Designing a minibinder against peptide deformylase

An arginine on a loop stands out at this site on peptide deformylase from the PVC group, offering a positive charge on a surface rich in glutamate. The binder is a 67-residue miniprotein. All structures and binding changes here are computed, not measured.

Target sequence: MSRVLPIRTYGDPVLRKPARPVAAITPEIEAFIGDLFHTMRAAEGVGLAAQQVGRTEAICVIEMPAAYDVEEEGGPRLNPDVPLSLALVNPKIVEASAKTCSMEEGCLSFPDIRGSVERPWSVVIEHLGLDGQPKQTKLNGFFARAAQHELDHLAGELFIDLFSYVKKLAVRTKLKNLQAETLDKLQPV

Starting binder, the initial lead: LSKELRKFLTWIIEAHIEHMGEFARLYDATDDPKLKAAARAEYEEHRRRLKFALRLYRKIGKWGSLR

Predicted complex (target, then binder):
């Protein structure tokens, strides 16, 4: 039975911890992947990484609504052969397109903070499949963006790191307030 | 299909309005001419993107209402 796990917010040190590779796809790892999907769905997110629930396994999940997997309304799917629900274990980007785009991002660990982020349009990701075998998955568009956002989490990197200088200044107070709220919640009584 | 796109575009529209407010406040809060110019440029960029997103939202809304 999958569980909803508490989502950690900006200011929690775990969000800056690099992930550790998983040695094998054990039943415990499969259960954790299930918990990530269940937590992400309950929060109505598109992606979730282990650090966002206080864990440091190199695991993230993405669930891409089919309607978002297009370049334009009514167009063909950009990633027709990729499952819309995707688990990435020990992922690493091995190729990134020269073409980039700037799009709005948000994050479950950053309530009420959004910003434009420039990222490669396409990536190739090496990872383990749930059968424990190495796989390469090519992603384009929003799916690729979601994957890069989640892999950043696994490196202890946050999408606010990619904000322009002027954007960082514009949201400075929001970020300081969120950090203070998070640290207050983490204090033992 | 158009229901999920409308939800996404609503999120985008709200983001651009929020950004315009943030950059307007930064513009008002600084005396640095370079920072004022940068904040104004960001405000105008989000204003352009907001107009585009609103046009797309209206097209999808009309499509959905024909059901």

The binder's first helix runs past the target's Arg114 and the strand carrying Glu104, then meets a target helix bearing Val166, Lys167 and Lys174.

1. With W11F+H16L+E18Q, predicted affinity falls sharply. In the lead's first helix, Trp11 lies against the target's Glu104, Glu105, Gly106 and Arg114, His16 touches Glu104, and Glu18 forms salt bridges with Arg114 and Lys174. The variant has no reliable placement, and the loss cannot be assigned to any one edit.

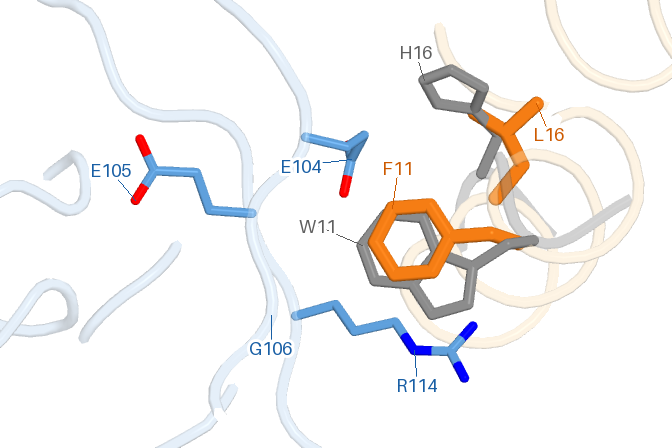
W11F and H16L near the target's Glu104, Glu105, Gly106 and Arg114, with old side chains gray, new ones orange and target residues blue. Here and below, any dashes link polar atoms that lie close in one sampled model; the text counts only contacts that most of the models share.

2. The A15R variant is predicted to associate far less readily than the current lead. Binder Ala15, in the first helix, fits against the target's Glu104 and Arg114, whereas the arginine variant finds no convincing binding arrangement. A long, positive side chain probably lacks room here and may repel Arg114.

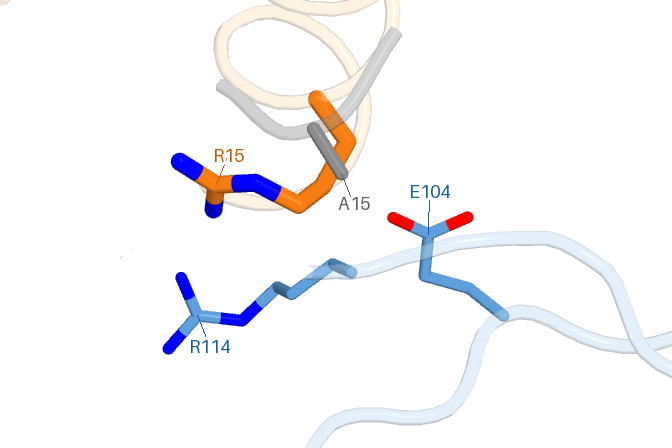
A15R beside the target's Glu104 and Arg114.

3. W11F alone is expected to come out far behind the current lead. Phenylalanine keeps the backbone hydrogen bond to target Arg114 but loses contact with Glu105, while binder Glu14 gains a salt bridge to Arg114. Tryptophan's broader ring probably covers this stretch of the target better.

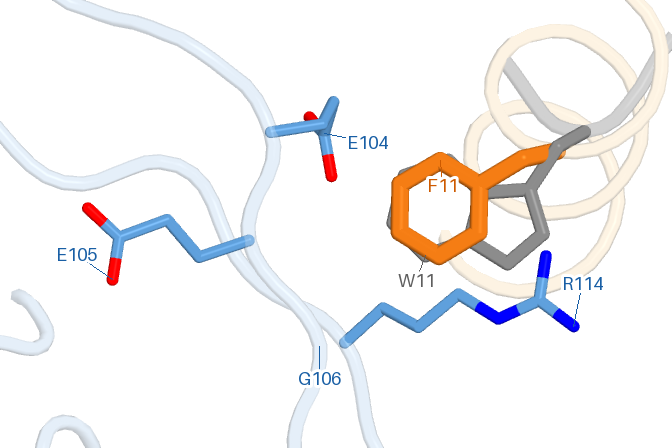
W11F with the target's Glu104, Glu105, Gly106 and Arg114.

4. Given I12F, modelled binding drops steeply. Both side chains rest on target Glu104 from the first helix, but with phenylalanine, binder Ala15 loses its own contact with that glutamate. The bulkier ring may prevent the helix from seating closely.

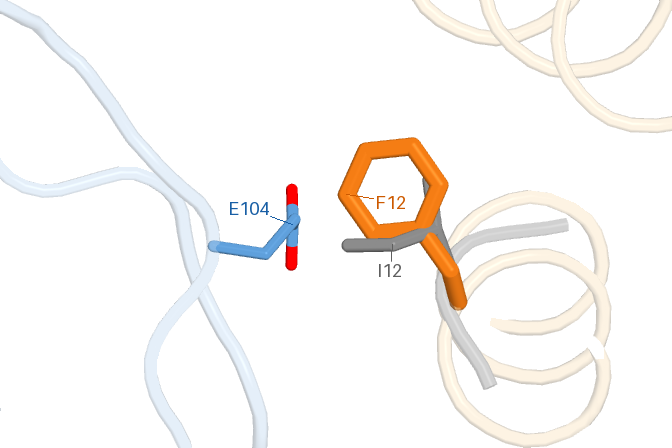
I12F next to the target's Glu104.

5. For W11F+E18Q, predicted binding deteriorates relative to the current lead. Binder Phe11 keeps tryptophan's packing partners but loses the backbone hydrogen bond to target Arg114. Binder Gln18 trades its salt bridges for a hydrogen bond to the backbone of target Asp112. The loss is smaller than with W11F alone, suggesting that glutamine partly compensates.

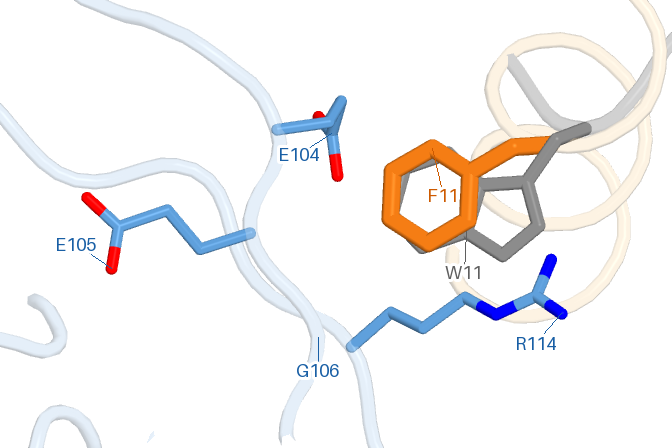
W11F among the target's Glu104, Glu105, Gly106 and Arg114.

6. With E18Q+I60N, predicted affinity rises, and this design becomes the current lead. Binder Gln18 again bonds to the backbone of target Asp112, where a neutral amide can donate a hydrogen bond that a charged glutamate cannot. Binder Glu14 takes over the pairing with target Arg114, and binder His19 shifts its packing from the target's Glu104 and Arg114 to Gly115 and Lys167. Asn60, in a binder loop, only grazes target Glu73, against which isoleucine had rested. Design 5 points toward Gln18 as the helpful edit, although neither is tested alone.

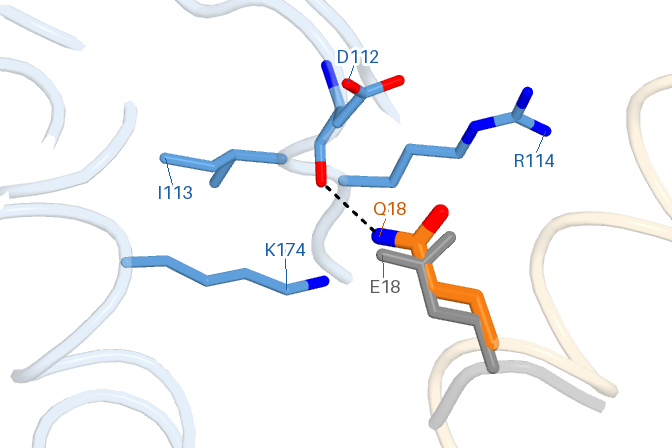
E18Q with the target's Asp112, Ile113, Arg114 and Lys174.

7. The L5A+G64R variant is predicted to associate about as readily as the current lead, which stays in place. Shortening Leu5 in the first helix nearly removes its contact with the target's Ala67 and Glu73. Meanwhile, Arg64 in the binder loop reaches target Glu72, and binder Phe8 gains target Phe142. These changes may cancel, or each may matter little.

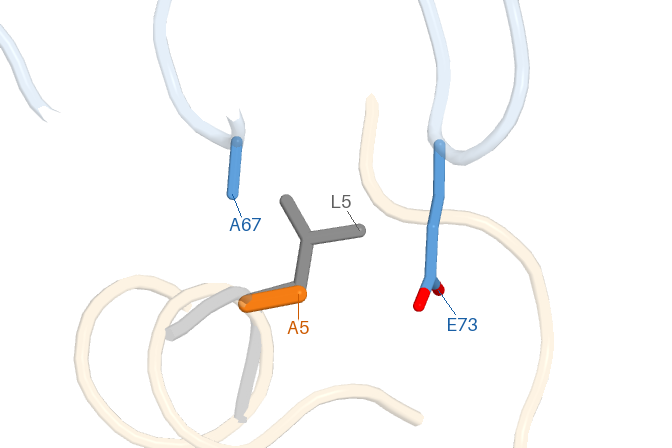
L5A near the target's Ala67 and Glu73.

8. Q18F+R49Y+R67A should, by prediction, finish far behind the current lead. Phenylalanine cannot make binder Gln18's side-chain hydrogen bond to target Asp112. Arg49 in the binder's second helix and Arg67 in its terminal strand had only skimmed the target, though removing their charges could matter near an acidic surface. No dependable complex emerges, leaving the cause unresolved.

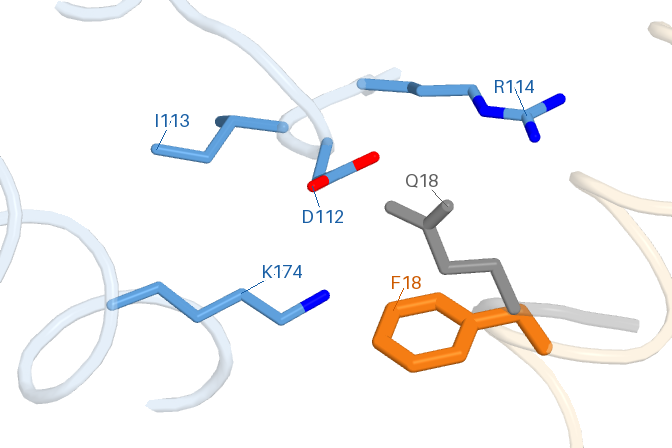
Q18F near the target's Asp112, Ile113, Arg114 and Lys174.

9. Given H19D, computed binding rises, and the edit joins the current lead. In the first helix, His19 had hydrogen-bonded to the target's Glu104 and Lys167. Aspartate forms a salt bridge with Lys167, which appears to outweigh having a like charge close to Glu104. The binder's Phe8 also gains the target's Met103 and Phe142, while its Leu5 eases off target Ala67 and its Ile12 off target Glu104.

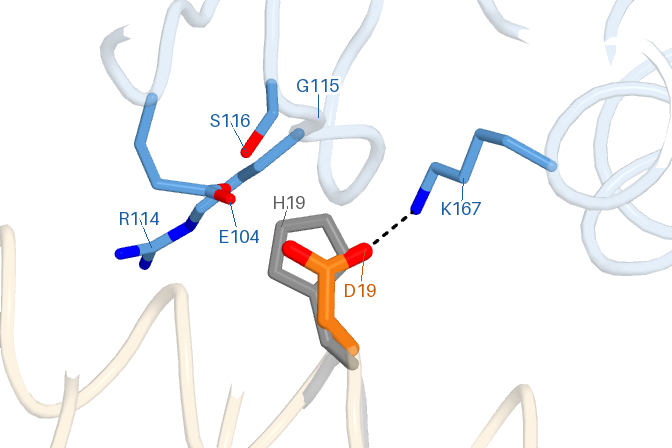
H19D with the target's Glu104, Arg114, Gly115, Ser116 and Lys167.

10. For I13V+N60I+L66F, modelled binding weakens relative to the current lead. Binder position 13, in the first helix, has no lasting target contact in either form, and loop position 60 still only brushes target Glu73. In the terminal strand, Phe66 loses leucine's faint contact with target Ser102. These small differences do not explain the result.

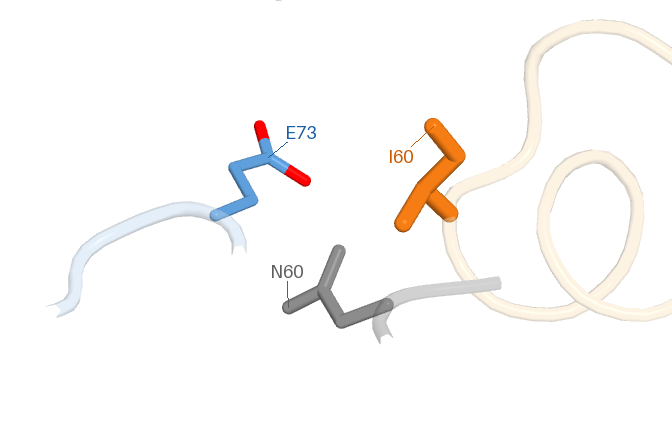
N60I near the target's Glu73, with the old binder laid onto the new pose.

11. With L1M+A15G+L26M, predicted affinity falls a long way. Binder residue 1 remains marginal beside target Glu73. In the first helix, Met26 extends leucine's contact with target Ala170 to Val166 and Leu169, but Gly15 scarcely reaches the target's Glu104 and Arg114. Glycine removes a packing methyl group and tends to destabilize helices, making it the likeliest cause, though it is not isolated.

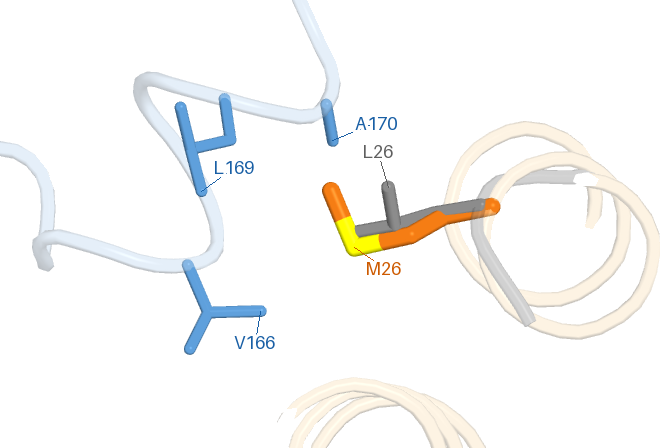
L26M against the target's Val166, Leu169 and Ala170.

12. The W11F variant, now carrying Gln18 and Asp19, is predicted to associate less readily than the current lead. Binder Phe11 keeps the backbone hydrogen bond to target Arg114 but loses Gly106. The missing contact differs among the phenylalanine designs, consistent with a smaller ring that cannot fully reproduce tryptophan's fit.

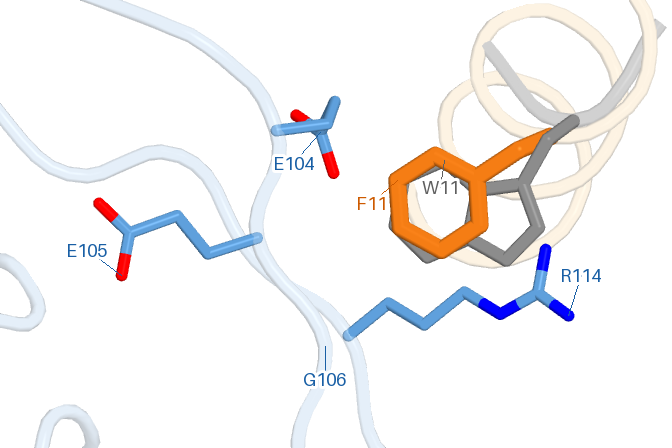
W11F beside the target's Glu104, Glu105, Gly106 and Arg114.

13. E4Y+I12Y is expected to land far behind the current lead. Both first-helix positions gain contact: Tyr4 settles against the target's Pro65, Ala67 and Tyr68, with a backbone hydrogen bond to Tyr68, and Tyr12 presses on target Glu104. Those gains do not explain the loss, but design 4 suggests that an aromatic ring fits poorly at binder position 12.

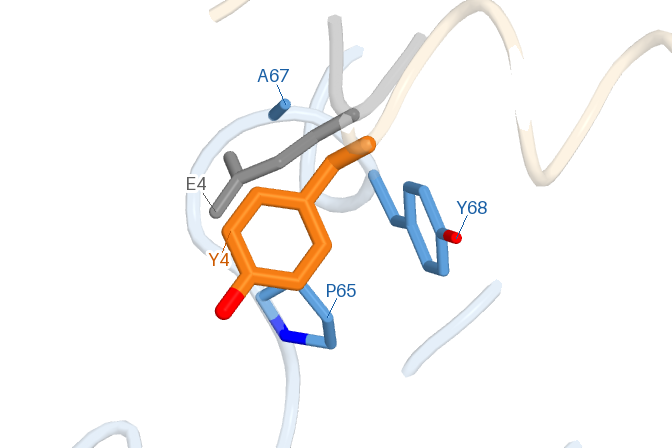
E4Y with the target's Pro65, Ala67 and Tyr68.

14. Given L56N+Y57P+N60I, predicted binding rises, and this design becomes the current lead. All three edits lie in the binder loop, where positions 56 and 57 hold no steady target contact before or after. Ile60 now lies against the target's Glu72 and Glu73 and pairs backbone to backbone with Glu71. Binder Arg58 pairs likewise with target Glu73, and binder Arg49 hydrogen-bonds to target Ser116. Isoleucine made no such contacts in design 10, so asparagine and the conformationally restricted proline may reshape the loop, though the contributions cannot be separated.

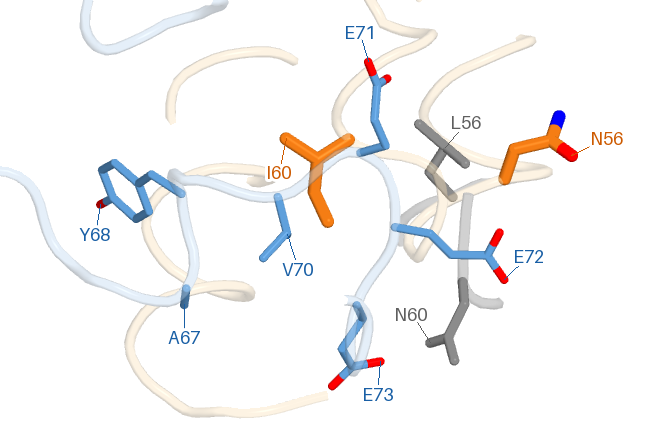
N60I and L56N near the target's Val70, Glu71, Glu72 and Glu73, with the old binder laid onto the new pose.

15. For G64A, computed binding is essentially unchanged, and the current lead keeps its glycine. The added methyl group in the binder loop turns a glancing approach into packing against the target's Cys101 and Met103. That gain may be too small to matter, or may be offset by lost backbone freedom.

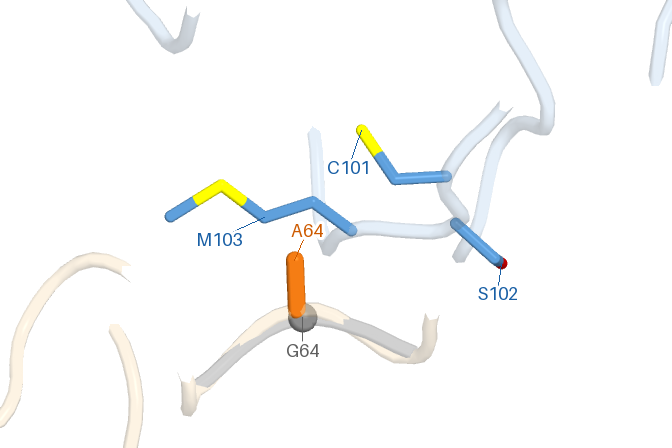
G64A beside the target's Cys101, Ser102 and Met103.

The best design overall is design 14, which carries E18Q+H19D+L56N+Y57P, with Ile60 restored. Its interface is confidently modelled, and its predicted binding is far better than that of the starting binder.

Final binder: LSKELRKFLTWIIEAHIQDMGEFARLYDATDDPKLKAAARAEYEEHRRRLKFALRNPRKIGKWGSLR

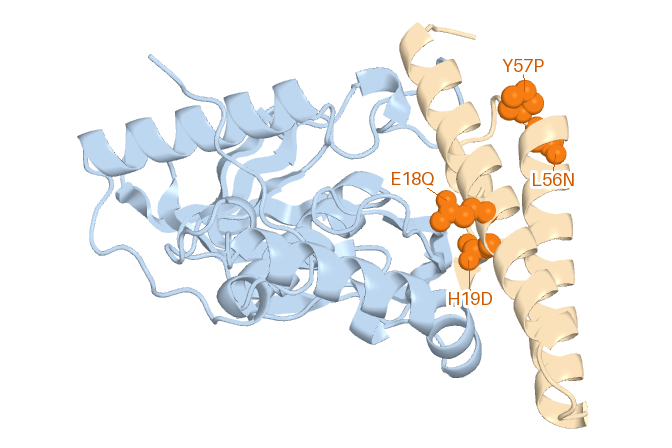
The whole final complex, with the target pale blue, the binder pale orange and side chains that differ from the start shown as orange spheres.

The predictions favor a helix seated closely against the target's Glu104 and Arg114, with broad Trp11, nonaromatic Ile12 and small Ala15. Beside these, they favor binder Gln18 as a donor to the target's Asp112 backbone, and Asp19 as an acidic partner for target Lys167. The binder's Glu14 pairs with target Arg114, and its Glu22 with Lys167 and Lys174.

Farther out, the modelled interface uses nonpolar side chains: binder Phe8 against the target's Tyr68, Met103 and Phe142, and binder Phe23, Leu26 and Leu35 along the target helix from Val166 to Ala170. These residues are not tested individually. The favored binder loop, with Asn56, Pro57 and Ile60, offers backbone hydrogen bonds to the target's Glu71 and Glu73, while the binder's terminal strand pairs with target Thr100 and Ser102.

The predictions argue against phenylalanine at binder position 11, aromatic rings at 12, and arginine or probably glycine at 15. Added contact alone is a poor guide to predicted binding on this target.